Nanobody edits against an Imperialibacter four-helix bundle protein

The surface covered by the nanobody was a helical face of the target, a four-helix bundle protein from Imperialibacter, where exposed hydrophobic side chains lay among polar and acidic ones. All structures and binding outcomes described here came from computation, not from measurement.

Target sequence: MKHNFEKLNIWQEAVDLAVEVCLEVDNSRNFALKDQLTRSSISVPSNIAEGCERQTPKEFSRFLNISGGSAGEVRTQLIIAKRINQIDESKADSLVDRYRKLSSQIYAFKKKLEV

Starting nanobody: QVQLVESGGGLVQPGGSLRLSCAASGSISNINLRGWYRQAPGKQRELVAHILSSGSANYADSVKGRFTISRDNAKNTVYLQMNSLKPEDTAVYYCNERTWRFSPRDKKLTKVGNSWGQGTQVTVSS

In silico complex, binder last:
Amino acid sequence: MKHNFEKLNIWQEAVDLAVEVCLEVDNSRNFALKDQLTRSSISVPSNIAEGCERQTPKEFSRFLNISGGSAGEVRTQLIIAKRINQIDESKADSLVDRYRKLSSQIYAFKKKLEV
Amino acid sequence: QVQLVESGGGLVQPGGSLRLSCAASGSISNINLRGWYRQAPGKQRELVAHILSSGSANYADSVKGRFTISRDNAKNTVYLQMNSLKPEDTAVYYCNERTWRFSPRDKKLTKVGNSWGQGTQVTVSS
């Protein structure tokens, strides 16, 4: 159970989103934006997984906070990427919506741990 | 090494339907993206639809509402149901699989595979 983060819906969606972000920026010549988006998107599922491996709900909640922060970072970076025409506008809007929904799911999951 | 075999292409009248299949064999990663791409003569290869191992699907705008991608994980097979076919859907359809390895300790998502099928012809003509 503690070692089964791969069964968590929030982790599965976070990985799916990270793959899609990486695909969207794979050919970008804006290396700083590509590097930031890639790093932030991978951080979301990484912190979920690390938190899930911890011994206490308090530690898990701490890593979920970090994960949620990374999801906000990706949303901001996607909005910037859209405004400077580095990513398709329709695709960026879709990814932003999915990250917003994921952030809510991470928060809801964290609240379950805190009682 | 993933091997991809497409089937189900053919000749169909406008408004007709076809179902493409893409069977995968060999080493199969749990984190994979399978998709259908198409290439019409003189045009660039374009994404039609893709589906993640979780079942999350995406479609090109040109096929939304007409095409459905699905997967049967027990058979390692991905399907593309094509309804309301138009002459502009005429192309060679290719199956693709991309695979990743996730390392939470290293915080890395590493691309480890990109495989293509040989393609299947779809022709929509009146």

Numbering runs sequentially along each chain, not by an antibody scheme. A letter joined to a number, such as V19, always means a target residue, while nanobody residues are given by position. Each mutant was compared with the parent, the best design up to that point.

1. The first mutant changed F to E at position 102 and L to W at 109, both in CDR3. The phenylalanine had rested on target W11, P45 and S46, and the leucine on A18, V19 and I42. The pair was predicted to be strongly deleterious. No reliable pose emerged, perhaps because a charge faced a nonpolar patch or the indole was too bulky.

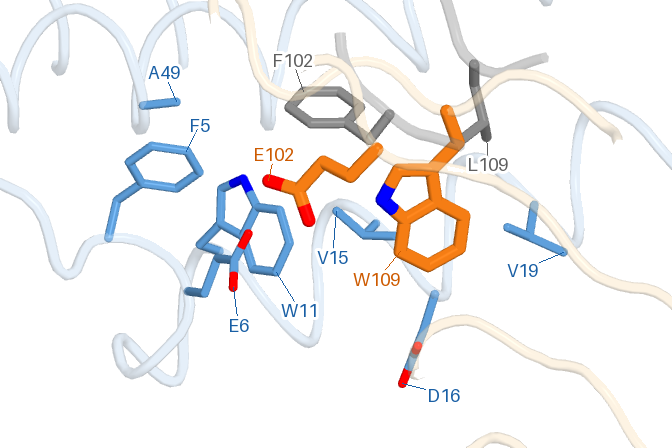
The edits F to E at 102 and L to W at 109, laid onto the parent's pose near target W11, V15 and V19, with old side chains gray, new ones orange and target residues blue. Dashes in these pictures mark polar contacts in a single prediction; some don't hold up in repeat predictions, and the text doesn't count them.

2. Three CDR3 edits came together: P to F at position 104, K to R at 107 and L to F at 109. The old residues had touched A49, S46 and the A18, V19 and I42 patch, respectively. The mutant was computed to be highly unfavorable and could not be placed with confidence. The added rings may have crowded the loop, though no edit could be singled out.

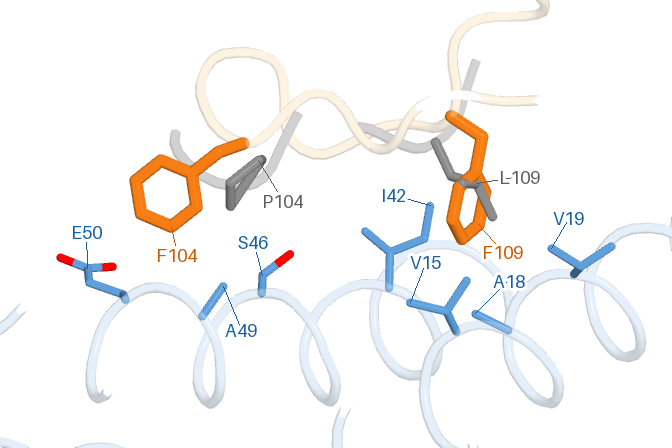
The edits P to F at 104 and L to F at 109, with target V19, I42 and A49.

3. S to K at position 56 in CDR2 accompanied F to W at 102 and K to R at 107. The serine had grazed D16 and R98, the phenylalanine had covered W11, P45 and S46, and the lysine had leaned on S46. Affinity was expected to fall sharply. The pose was too uncertain to read, but a lysine near R98 or an oversized ring could have been responsible.

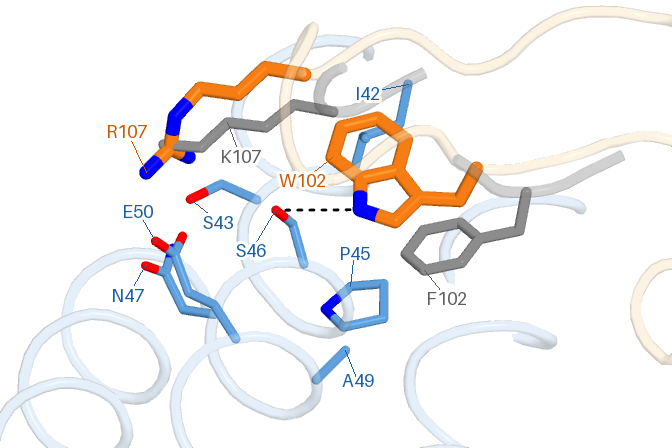
The edits F to W at 102 and K to R at 107, beside target P45, S46 and E50.

4. L to F at position 52 in CDR2 was paired with K to R at 107, where the old residues had touched D16 and S46, respectively. This combination was predicted to stabilize the complex, and it became the parent. The ring spread across D16, V19 and E20. The arginine stayed on S46 while hydrogen-bonding to S43 and N47 and forming a salt bridge with E50. Broader packing and the guanidinium's several donors may both have helped, and the earlier losses with this arginine probably came from its companion edits.

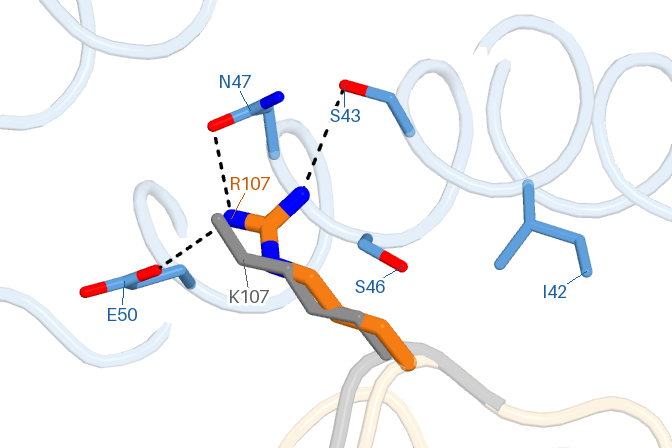
The edit K to R at 107, with target S43, S46, N47 and E50.

5. The next edits were S to T at position 54, a hydrogen-bond partner of D16, and W to F at 100, which had lain against V19. They were computed to be favorable and were carried forward. Threonine preserved the hydrogen bond, phenylalanine reached L23 as well as V19, and the leucine at 109 picked up C22. The smaller ring may have let CDR3 settle closer to the helix.

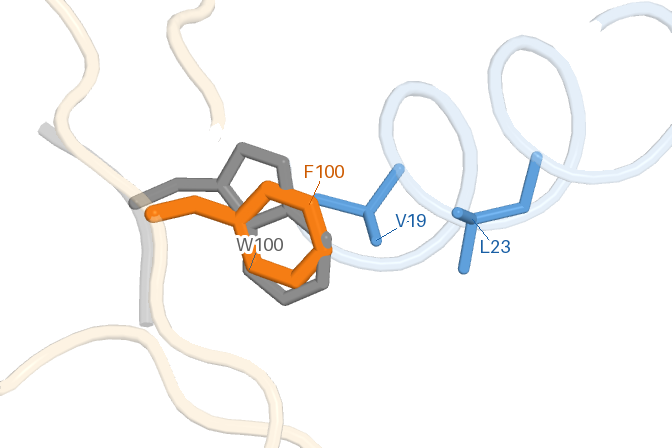
The edit W to F at 100, against target V19 and L23.

6. I to V at position 31 in CDR1 came with L to T at 109. The isoleucine had contacted V15, and the leucine A18, V19, C22 and I42. A large destabilization was predicted, with no dependable binding geometry. Both edits shortened hydrophobic side chains, and threonine added a hydroxyl, so poorer coverage of the nonpolar surface was a plausible cause.

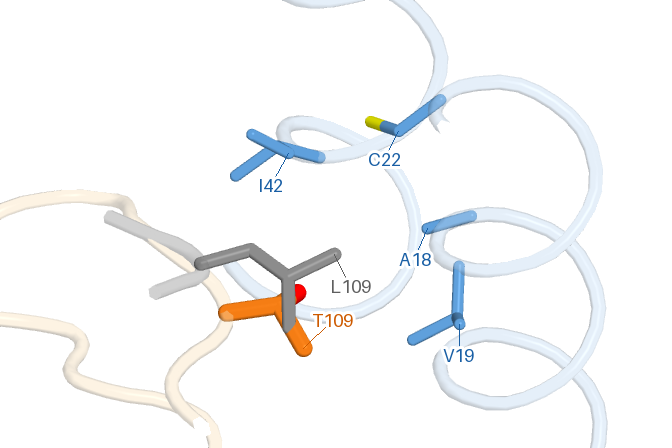
The edit L to T at 109, among target A18, V19, C22 and I42.

7. This mutant carried L to T at position 33, F to R at 102 and P to R at 104. The leucine had only brushed L23, the phenylalanine had packed against W11, V15, P45 and S46, and the proline against F5 and A49. The set was predicted to be severely deleterious and gave no trustworthy pose. Charged side chains were presumably poor partners for this largely nonpolar region.

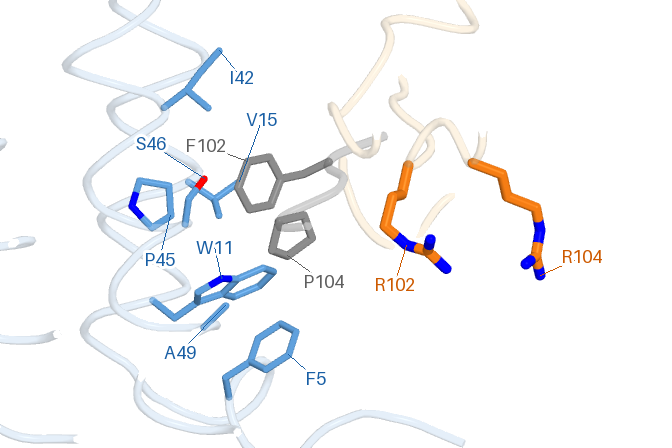
The edits F to R at 102 and P to R at 104, laid onto the parent's pose near target F5, W11, P45 and A49.

8. F to W at position 102 and P to G at 104 replaced the ring over W11, V15, P45 and S46 and the proline against F5 and A49. Together they were expected to reduce affinity greatly. Tryptophan left V15 and P45 for F5 and A49, and glycine made no lasting contact. Positions 100 and 109 also lost L23 and C22, suggesting that a larger ring or a looser backbone had shifted the loop.

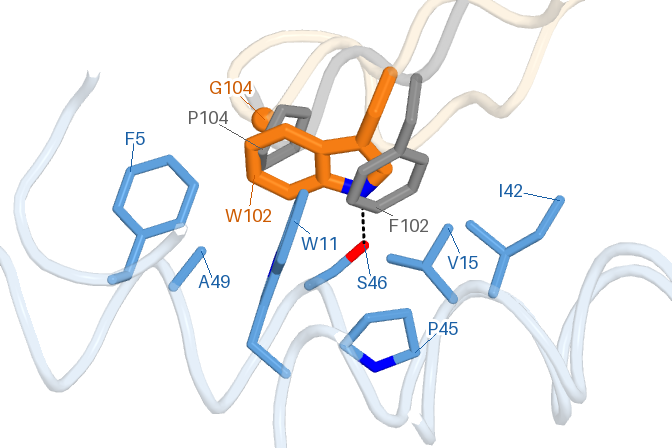
The edits F to W at 102 and P to G at 104, with target F5, W11, P45 and A49.

9. The edits were F to Y at position 52, S to R at 56 and R to H at 107. In the parent, 52 covered D16, V19 and E20, 56 hydrogen-bonded to R98, and 107 engaged S43, S46, N47 and E50. The computed effect was unfavorable. Tyrosine packed as before, but the new arginine put positive charge beside R98, and histidine touched S43 and S46 without the hydrogen bonds or salt bridge. Either electrostatic change could have explained the decline.

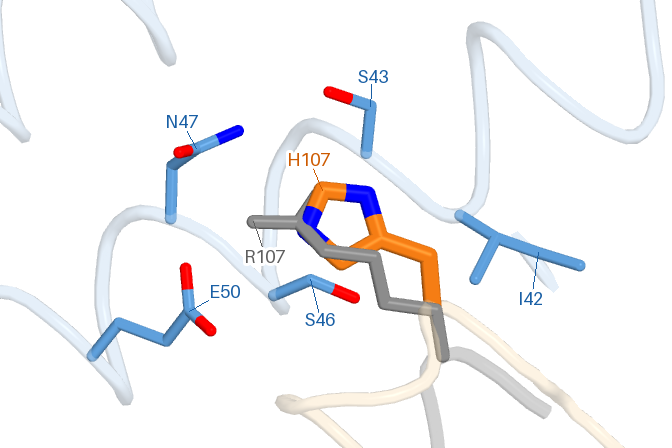
The edit R to H at 107, near target S43, S46, N47 and E50.

10. S to D at position 53, N to T at 58 and K to E at 111 were made together. The serine had no persistent contact, the asparagine hydrogen-bonded to E20, and the lysine formed a salt bridge with D26. The mutant was predicted to be beneficial and took over as parent. Threonine kept the bond to E20, while neither new acid held the target. The histidine at 50 now packed against and hydrogen-bonded to E20, and the framework aspartate at 61 bonded to S90. These gains may have outweighed the lost salt bridge, but the contacts did not reveal which edit produced them.

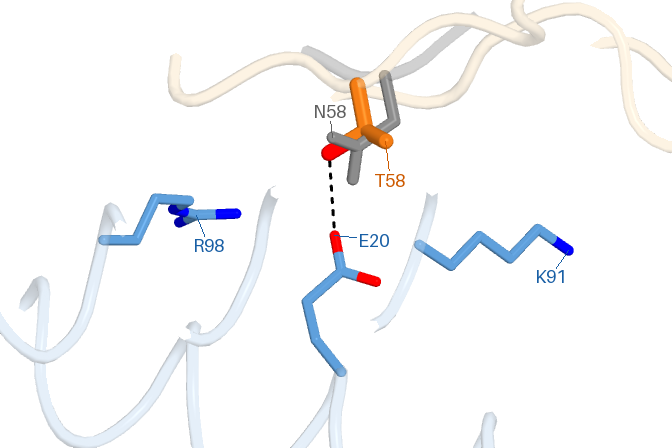
The edit N to T at 58, with target E20, K91 and R98.

11. F to L at position 100 replaced the ring on V19 and L23, and R to S at 107 replaced the partner of S43, S46, N47 and E50. The changes were predicted to destabilize the complex markedly. Leucine reached only V19, and serine only hydrogen-bonded to S46. Positions 102 and 109 also let go of I42 and C22. The smaller side chains apparently could not span their sites.

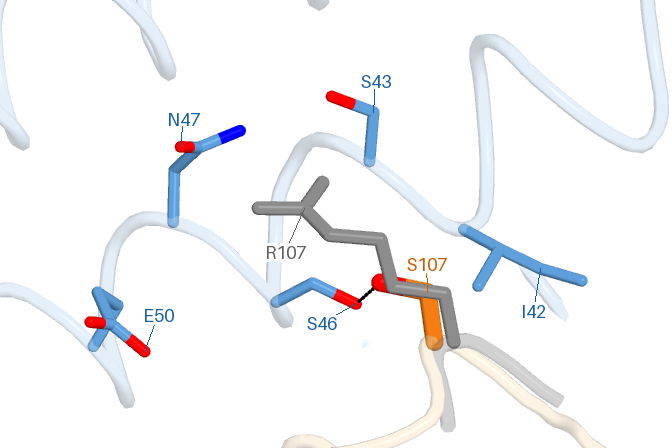
The edit R to S at 107, facing target S43, S46, N47 and E50.

12. F to L was made at both position 52, over D16, V19 and E20, and position 102, over W11, V15, I42, P45 and S46. The result was computed to be very unfavorable. Leucine at 52 retained its neighbors, but at 102 it held only W11 and P45. Hydrogen bonds to E20 from 50 and 58 disappeared, although 54 and 56 gained contacts. Thinner packing at 102 and a rearranged CDR2 were both possible causes.

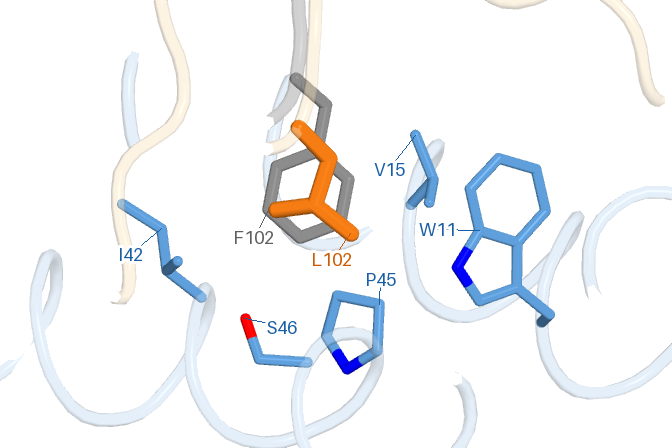
The edit F to L at 102, with target W11, V15, I42, P45 and S46.

13. N to S at position 30, which had no stable contact, was combined with T to S at 54, bonded to D16, and R to Q at 107, the partner of S43, S46, N47 and E50. The mutant was expected to reduce affinity. Position 30 stayed free and 54 kept its bond, but glutamine merely rested on S46, and 102 lost I42. The missing arginine network was the likeliest explanation.

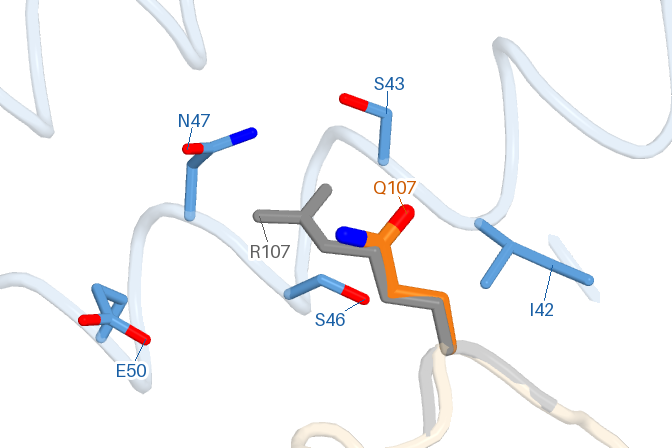
The edit R to Q at 107, alongside target S43, S46, N47 and E50.

14. F to W at position 52 came with S to A at 56, replacing the ring on D16, V19 and E20 and the hydroxyl bonded to R98. The prediction was strongly deleterious, and the pose was unresolved. The indole may have been too large, and alanine could not supply the side-chain hydrogen bond.

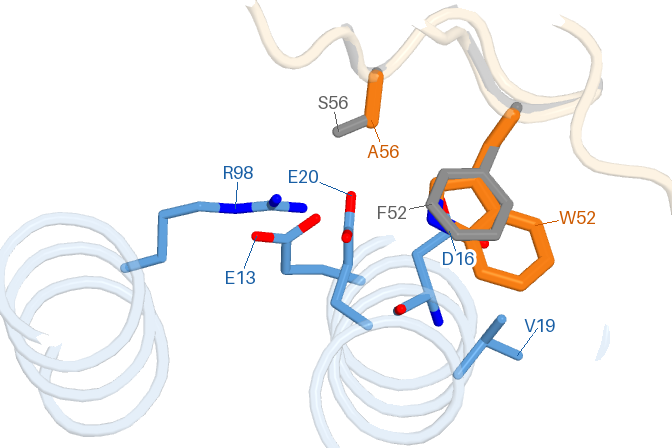
The edits F to W at 52 and S to A at 56, laid onto the parent's pose near target D16, V19, E20 and R98.

15. T to A at position 54 altered the partner of D16, and F to Y at 102 altered the ring on W11, V15, I42, P45 and S46. These edits were predicted to destabilize the complex substantially. Alanine only skimmed Q12 and D16. Tyrosine hydrogen-bonded to the side chain and backbone of S46 but left I42, and the arginine at 107 lost its bond to S43. The new bonds apparently did not repay these losses.

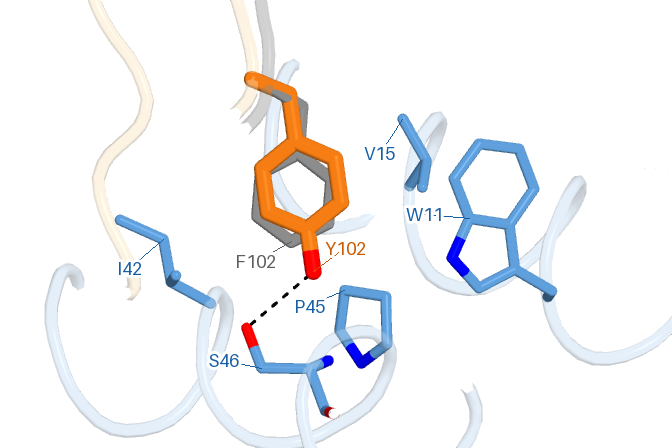
The edit F to Y at 102, with target W11, V15, I42, P45 and S46.

The best design was mutant 10, which also carried the edits of mutants 4 and 5. It was predicted to be far more favorable than the start, with a confidently modelled interface.

Final nanobody: QVQLVESGGGLVQPGGSLRLSCAASGSISNINLRGWYRQAPGKQRELVAHIFDTGSATYADSVKGRFTISRDNAKNTVYLQMNSLKPEDTAVYYCNERTFRFSPRDRKLTEVGNSWGQGTQVTVSS

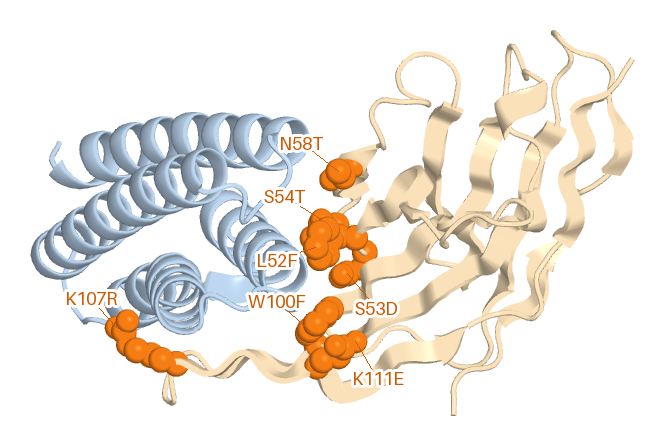
The whole final complex, with the target pale blue, the nanobody pale orange and side chains that differ from the start as orange spheres.

The predictions favored closely fitted hydrophobic side chains on this target's nonpolar face: F at 100 on V19 and L23, F at 102 between W11 and P45, P at 104 on F5 and A49, L at 109 among A18, V19, C22 and I42, and I at 31 on V15. At the polar margins they favored R at 107 for S43, N47 and E50, and F at 52 across D16, V19 and E20. Around that ring they favored hydrogen-bonding side chains: T at 54 for D16, H at 50 and T at 58 for E20, S at 56 for R98, and the framework D at 61 for S90.

The predictions argued against charge at 102 or 104, size changes at 102 or 109, tryptophan at 52, positive charge beside R98, removal of the hydroxyl at 54 or 56, and shorter side chains at 107. Because every mutant combined edits, these preferences remained inferences about individual positions.